The target was the bacterial probable endolytic peptidoglycan transglycosylase RlpA.

Target sequence: MYQFYETGNGSWYGKELHGRATASGERFNMNEYTAAHKYLPFGTIVEVTNINTGKMVTARINDRGPFRHGRVLDLSSKAFSAIANTSQGVIPMEIRIVSYPQLSTQ

Starting minibinder sequence: MPPITPEESERDLADYLGYVDRIISDPRLPGYKRAIIRRKLRAFLAAVAATDDPYEVDMRIRGLAAEIAQL

Here is the predicted structure of the unmutated complex.
């Protein structure tokens, strides 16, 4: 069982942002398993559980946000679709840390 | 993307400005980075004041957050 981090409402973003630079400098690819979080280091791998269904997905933090009131995470549409229908918009999520990025010794 | 109401947009903007204030108030932030962020914030505030479109405000928040993260 991975380390519990946070619960809260989360959503998704998709084609409107596809190809745009993320806060990490990567380009957003809606078909990759990625997520935005306000504080988690870029490269953090999280396990995200849809609290309503128990479905889970793994995603890599590569962006900042959401800066929407009451929201804790936005998934790529690919990642969100693994745990919910995108028509649901916002779901309650549990976030667990799979791994933090390794610190460079270079 | 889920729709954004004008009321939600105002609340989101206020929350984001609080987040930026926490960044620039951190005593560990180098002064030259703080100055850059303040200039970007002034331009951001002017731009969001010039629009009533919640989606434009959301996109500008994301853009500023990306710029700050790259400093």
């Amino acid at each position: 069982m991975y380390q519990f981090y946070e619960t809260g409402n989360g959503s998704w973003y998709g084609k409107e942002l596809h190809g745009r630079a993320t806060a990490s400098g990567e380009r957003f690819n809606m078909n990759e398993y990625t997520a935005a979080h306000k504080y988690l280091p870029f490269g953090t791998i999280v396990e995200v559980t849809n609290i309503n269904t128990g479905k889970m997905v793994t995603a890599r933090i590569n962006d900042r946000g959401p800066f929407r009131h009451g929201r804790v995470l936005d998934l790529s549409s690919k990642a969100f679709s693994a745990i919910a229908n995108t028509s649901q918009g916002v779901i309650p999520m549990e976030i667990r840390i799979v791994s933090y990025p390794q610190l460079s010794t270079q | 993307m889920p729709p954004i109401t004008p009321e939600e947009s105002e609340r989101d903007l206020a929350d984001y400005l609080g987040y930026v204030d926490r960044i620039i108030s951190d005593p560990r932030l180098p002064g030259y980075k703080r100055a850059i962020i303040r200039r970007k914030l002034r331009a951001f505030l002017a731009a969001v004041a010039a629009t009533d479109d919640p989606y434009e405000v959301d996109m500008r928040i994301r853009g500023l957050a990306a710029e700050i993260a790259q400093l």

All structures, and the effect of every sequence change, came from computer predictions rather than measurements.

## Candidate 1: I61D

The swap I61D reduced predicted binding. It put a negative charge in place of a hydrophobic side chain on the binder's third helix. Neither version could be placed reliably on the target, so no contacts explained the difference. The starting design remained the current lead.

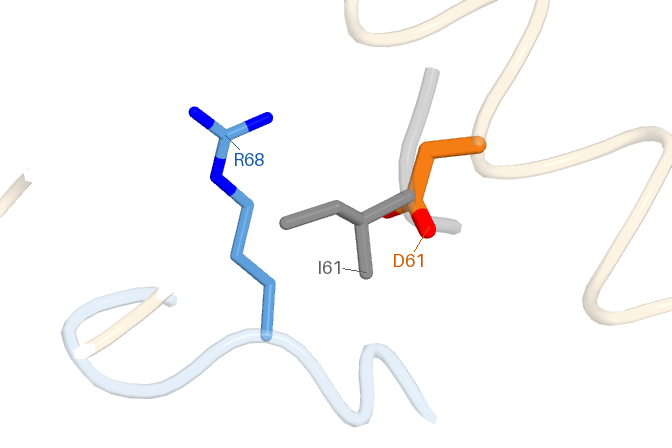
I61D near target Arg68, with the old binder laid onto the new pose, the old side chain in gray, the new one in orange and the target residue in blue. Here and below, any dashes link polar atoms that lie close in one sampled model; some don't hold up in repeat predictions, and the text doesn't count them.

## Candidate 2: M1G

With M1G, predicted binding improved. The binder now took up a defined position, in which Gly1, at the tip of its opening loop, made a hydrogen bond from its backbone to target Glu16. Glycine is small and flexible, which may have let the chain end approach more closely than methionine allowed. This became the current lead.

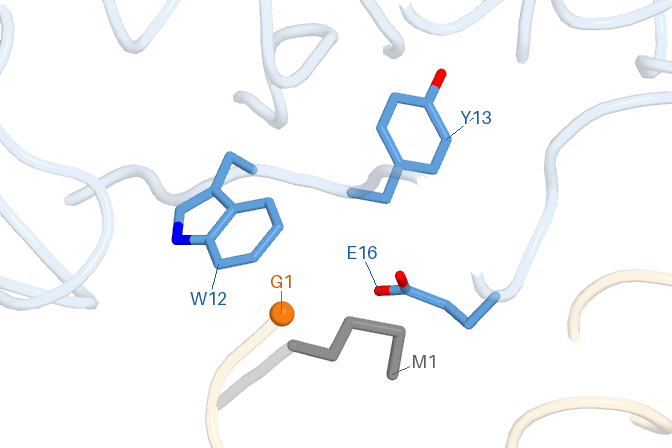
M1G beside target Trp12, Tyr13 and Glu16.

## Candidate 3: P2S

P2S sharply reduced predicted binding and was discarded. In the binder's opening loop, Pro2 had rested against target Gly89; with serine, the binder had no dependable placement. Proline's ring both restricts the backbone and offers a nonpolar surface, and losing either could have mattered.

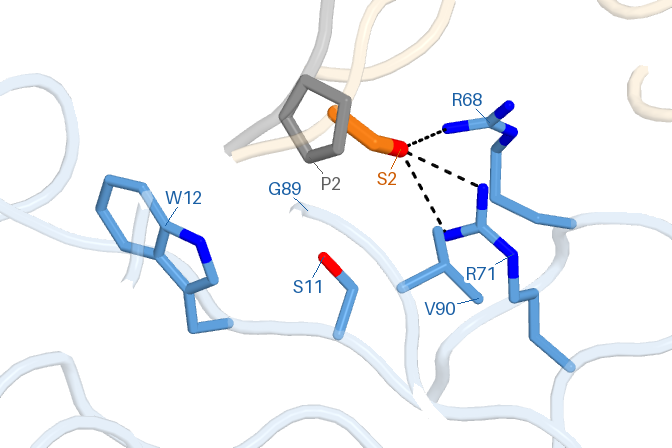
P2S with target Ser11, Trp12, Arg68, Arg71, Gly89 and Val90.

## Candidate 4: R62S

Predicted binding was greatly reduced by R62S. From the binder's third helix, Arg62 had lain against target Leu17 and formed a salt bridge with target Asp74. Serine was probably too short to reach either, and the arrangement of the complex became uncertain. The current lead kept its arginine.

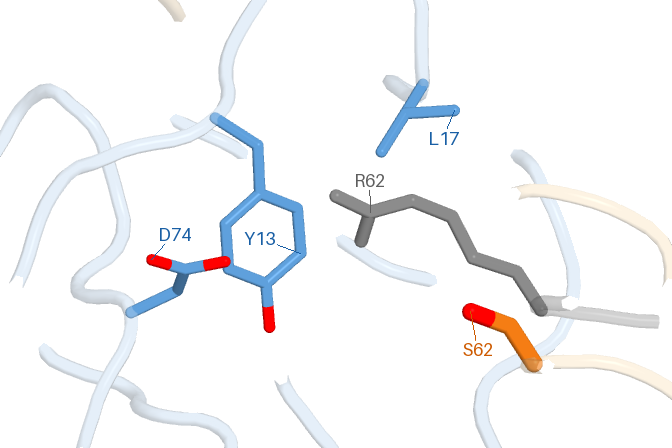
R62S among target Tyr13, Leu17 and Asp74.

## Candidate 5: A65F

A65F brought a large reduction in predicted binding and was dropped. Ala65, on the binder's third helix, had sat against target Phe67, but the variant found no convincing fit. Two aromatic rings can pack well together, yet this spot may have had room for little more than a methyl group.

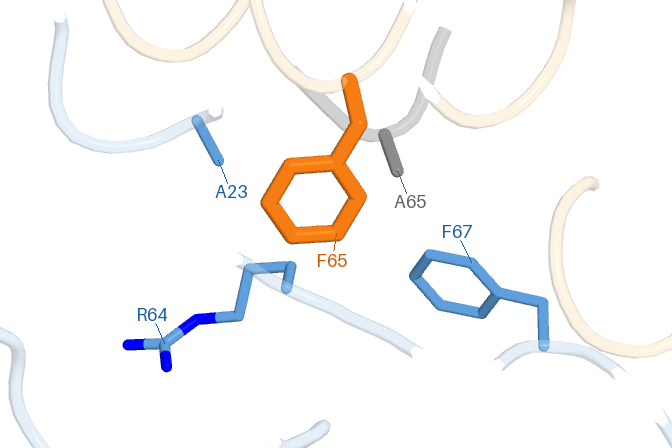
A65F with target Ala23, Arg64 and Phe67.

## Candidate 6: P3I/R11Q

Together, P3I/R11Q strongly reduced predicted binding, and neither swap was kept. Binder Pro3, in the opening loop, had only grazed target Arg68, while Arg11 on the binder's first helix had leaned on target His69. The variant lacked a reliable position. A looser loop or the loss of the long, charged arginine could have been responsible, but the two were not tested separately.

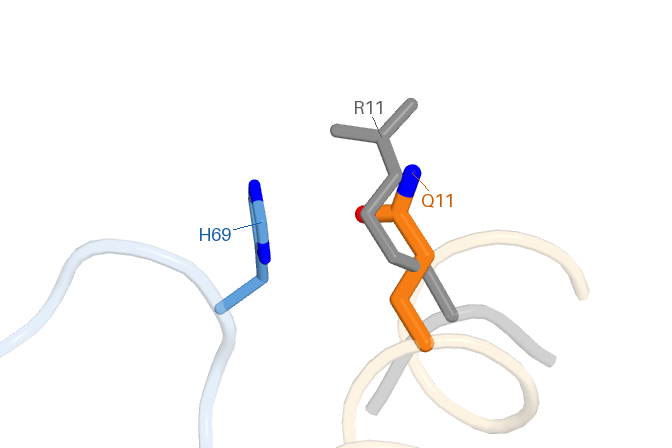
R11Q next to target His69.

## Candidate 7: M59R

M59R left predicted binding essentially unchanged. Met59, on the binder's third helix, had touched target Leu17 and Arg20, whereas arginine merely brushed the latter. Binder Gln70 also lost its hydrogen bond to the backbone of target Thr22. The contacts did not explain why these losses cost so little. The current lead stayed as it was.

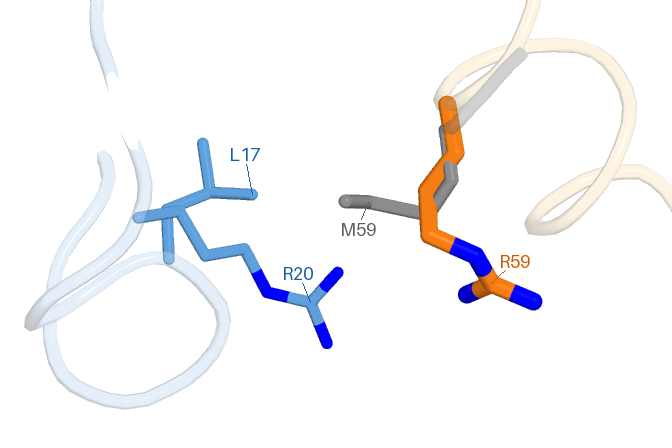
M59R beside target Leu17 and Arg20.

## Candidate 8: M59F

Predicted binding was about the same with M59F. Phenylalanine preserved methionine's contact with target Arg20 but not the one with target Leu17. Three quite different side chains had now fared alike, suggesting a tolerant position. The binder retained Met59.

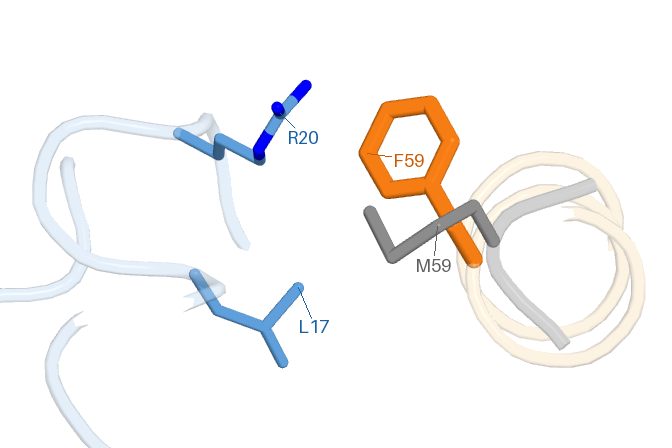
M59F beside target Leu17 and Arg20.

## Candidate 9: D12E

D12E reduced predicted binding and was set aside. Asp12, on the binder's first helix, had nestled against target Arg68, formed a salt bridge with it and hydrogen-bonded to the backbone of target His69. Glutamate kept the charge, yet no clear docking emerged. Its extra carbon may have pushed the acidic group out of a position that served both partners.

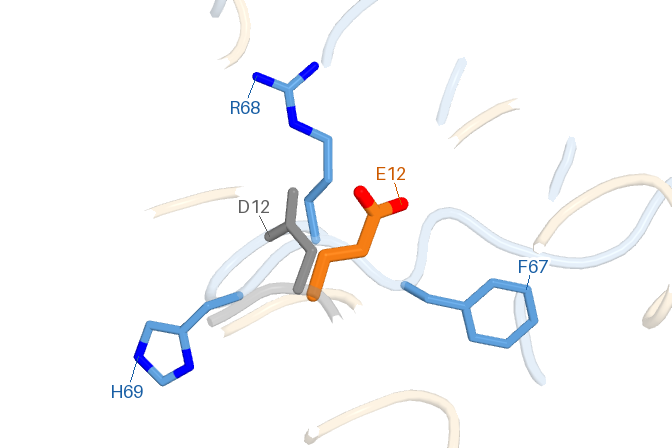
D12E with target Phe67, Arg68 and His69.

## Candidate 10: G1L

With G1L, predicted binding was reduced. Binder Gly1 had bonded through its backbone to target Glu16, but leucine left the binder's placement in doubt, as methionine had. Both results suggested that a bulky hydrophobic side chain got in the way at the chain end. Glycine stayed.

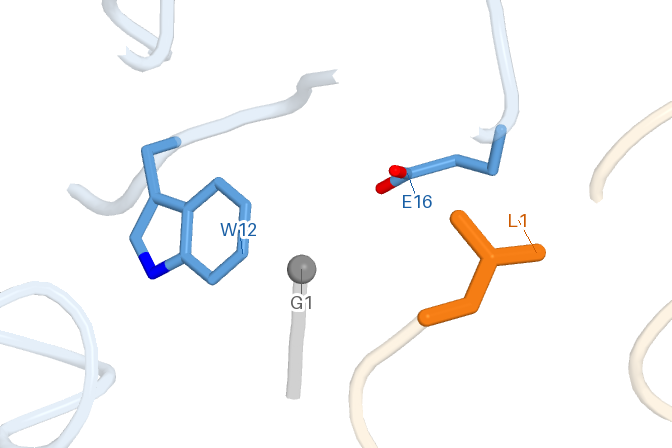
G1L near target Trp12 and Glu16, with the variant laid onto the earlier design's pose.

## Candidate 11: R62H

R62H improved predicted binding. Binder His62 maintained arginine's contact with target Leu17 and gave up the salt bridge to target Asp74, instead pressing against target Asp63 and hydrogen-bonding to it. A compact ring with polar nitrogens can pack and bond at once, which may have suited this site better than either a long, flexible arginine or a tiny serine. The current lead now carried M1G/R62H.

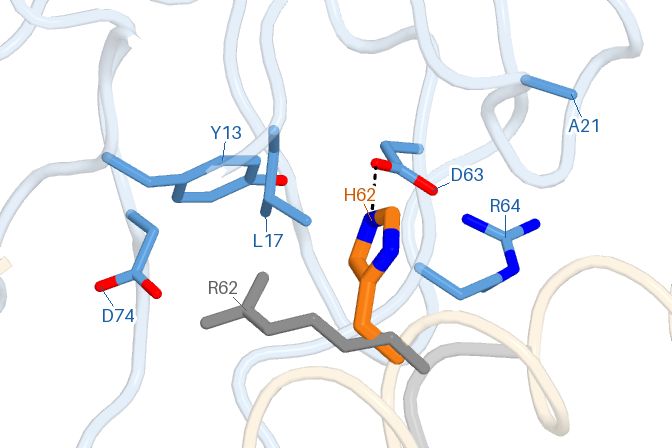
R62H among target Tyr13, Leu17, Ala21, Asp63, Arg64 and Asp74.

## Candidate 12: I4E/A69I

Predicted binding was much reduced by I4E/A69I, so neither swap went forward. Ile4 in the binder's opening loop had lain along target Arg68, and Ala69 on its third helix had met target Ala23. Afterward, the binder could not be positioned with confidence. Lost nonpolar packing in the loop and crowding at the helix were both plausible causes.

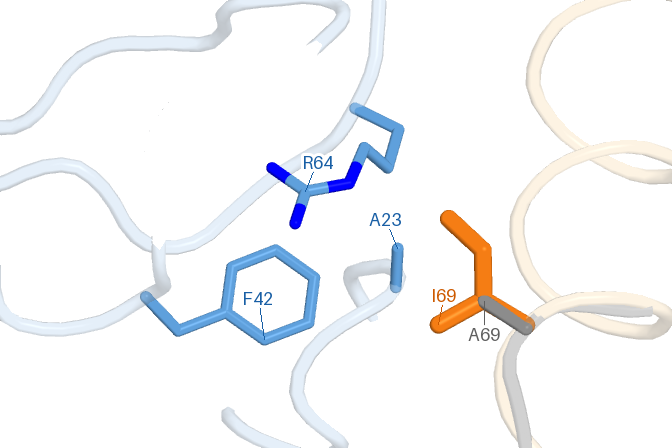
A69I near target Ala23, Phe42 and Arg64, with the variant laid onto the earlier design's pose.

## Candidate 13: Q70E

Q70E reduced predicted binding and was not retained. Near the end of the binder's third helix, Gln70 had hydrogen-bonded to the backbone of target Thr22, while glutamate made no lasting contact. Glutamine's amide can donate a hydrogen bond and a charged glutamate cannot. However, the same bond had vanished with M59R at little cost, so the new charge may also have contributed.

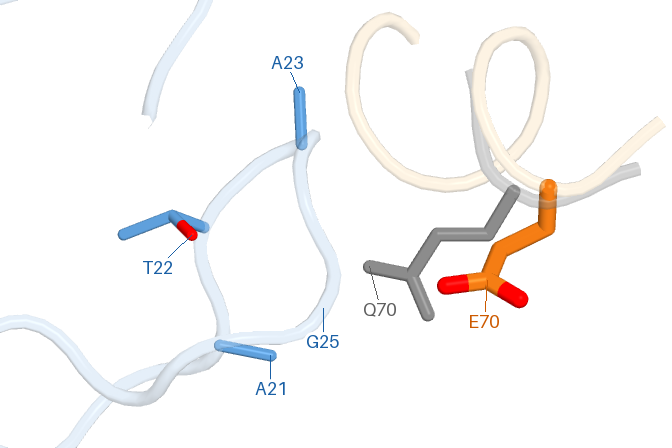
Q70E with target Ala21, Thr22, Ala23 and Gly25.

## Candidate 14: Y16F

Predicted binding improved greatly with Y16F. On the binder's first helix, both the old ring and the new one rested on target Phe67. The gains appeared nearby: binder Asp15 settled against target His69, and binder Tyr19 met target Lys38 and hydrogen-bonded to its backbone. A hydroxyl is costly to bury without a partner, so removing it may have let the helix seat more snugly. The current lead became M1G/Y16F/R62H.

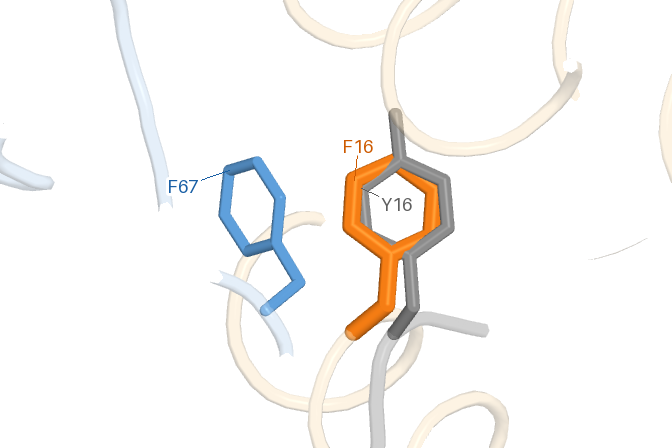
Y16F next to target Phe67.

## Candidate 15: G63S

After G63S, predicted binding was effectively unchanged. Gly63, on the binder's third helix, had made no consistent contact with the target. Serine added a hydrogen bond to target Arg20, but binder His62 lost its packing against target Asp63, and the two changes may have offset each other. The current lead was not replaced.

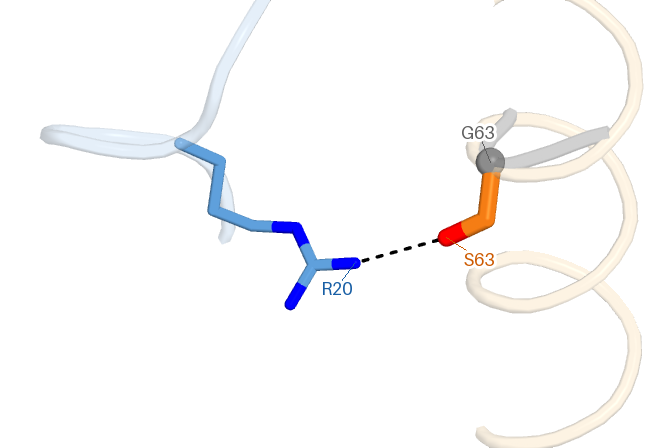
G63S beside target Arg20.

## Candidate 16: D58Y/A66R

The pair D58Y/A66R reduced predicted binding and was dropped. Both swaps enlarged contacts from the binder's third helix. Tyr58 lay against target Arg68, which aspartate had only skimmed, and Arg66 spread across target Ala21, Thr22 and Ala23, where alanine had met only Ala23.

Meanwhile, packing was lost between binder Pro2 and target Ser11, and between binder His62 and target Asp63. The added bulk may have shifted the binder, though neither swap could be singled out.

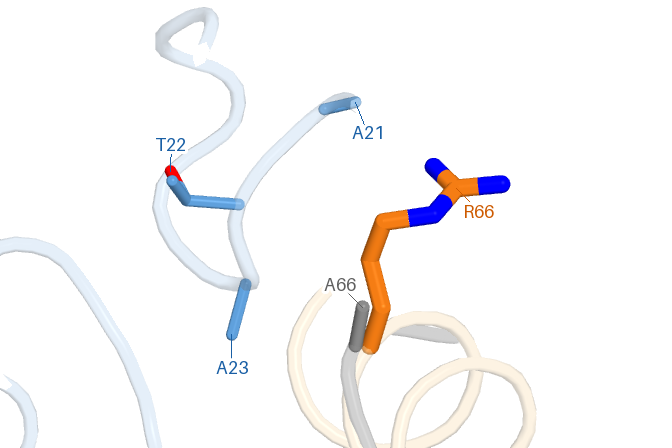
A66R with target Ala21, Thr22 and Ala23.

## Candidate 17: Y55D

Y55D led to reduced predicted binding, and the current lead stood. Neither side chain at this position on the binder's third helix made steady contact with the target, so the effect was presumably indirect. Binder Arg22 gained packing against target Tyr39, but binder Pro2 came away from target Ser11 and Gly89, and binder Asp15 no longer rested on target His69. Trading a large ring for a short acid may have altered the binder's own shape.

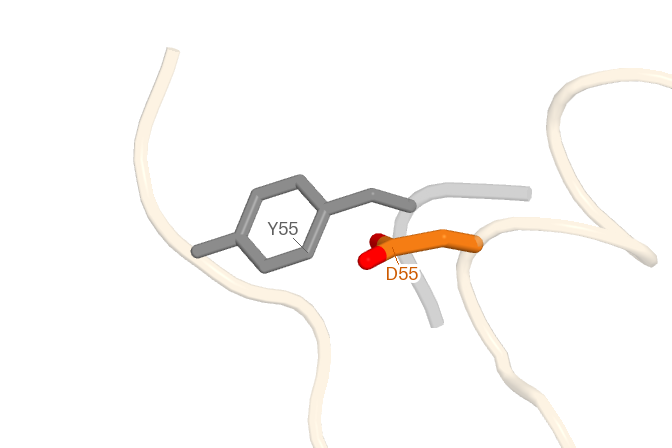
Y55D, with no target residue close enough to be drawn.

## Candidate 18: D58F/G63S

D58F/G63S improved predicted binding, and both swaps joined the current lead. Where binder Asp58 had just grazed target Arg68, Phe58 lay against target Tyr13 and Leu17, natural partners for a hydrophobic ring. Binder Ser63, like the glycine before it, had no stable target contact. Binder Gly1 gained a backbone-to-backbone hydrogen bond with target Trp12, although binder Pro2 and His62 lost their packing against target Ser11 and Asp63, respectively.

Because G63S alone had made little difference to the same lead, Phe58 was the likelier source of the gain, though the two might have cooperated. Tyrosine at this position had met target Arg68 instead, in a candidate that also carried A66R, so where the ring landed may have mattered.

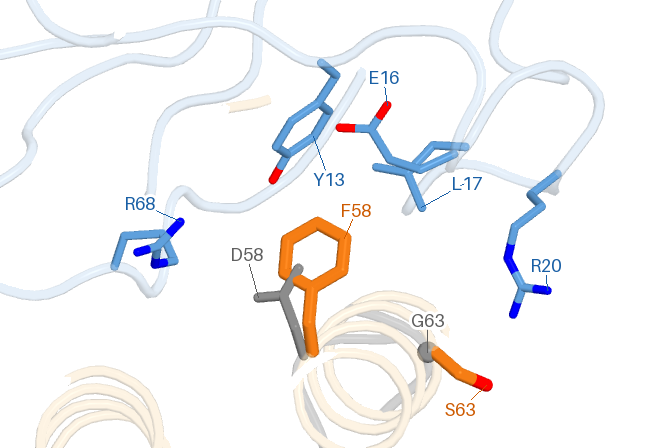
D58F/G63S with target Tyr13, Glu16, Leu17, Arg20 and Arg68.

## The best design

The best design overall carried M1G/Y16F/D58F/R62H/G63S. Its predicted binding was greatly improved over the start, and its interface was modelled with confidence.

Final sequence: GPPITPEESERDLADFLGYVDRIISDPRLPGYKRAIIRRKLRAFLAAVAATDDPYEVFMRIHSLAAEIAQL

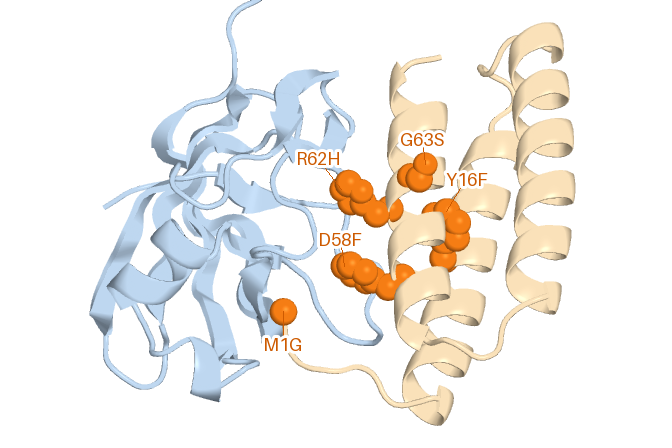
The whole final complex, with the target in pale blue, the binder in pale orange and the side chains that differ from the start as orange spheres.

## What RlpA wants from a binder

The predictions favored nonpolar packing at two patches. Target Phe67 was surrounded by binder Phe16, Tyr19, Ile61 and Ala65, with phenylalanine much preferred to tyrosine at position 16 and alanine to phenylalanine at 65. Target Leu17 was covered by binder Phe58, Met59 and His62. Here the predictions favored a hydrophobic ring at 58, tested only alongside Ser63, and a compact hydrogen-bonding ring at 62, while 59 was tolerant.

Around these patches, they favored polar side chains of the proper length and charge: binder Asp12 against target Arg68 and His69, and a neutral binder Gln70 by target Thr22. In the final model, binder Glu8 added a salt bridge to target Arg68, and binder Asp15 and Arg22 hydrogen-bonded to target His69 and Tyr39, though these three binder positions were never varied. The binder's opening loop did best with Gly1, whose backbone reached target Trp12 and Glu16, followed by a rigid Pro2.

The predictions argued against bulk at binder positions 1 and 65, serine at 2 or 62, a longer acid at 12, and new negative charges at 55, 61 or 70. They also disfavored P3I/R11Q, I4E/A69I and D58Y/A66R as pairs, without showing which swap in each was the one to avoid.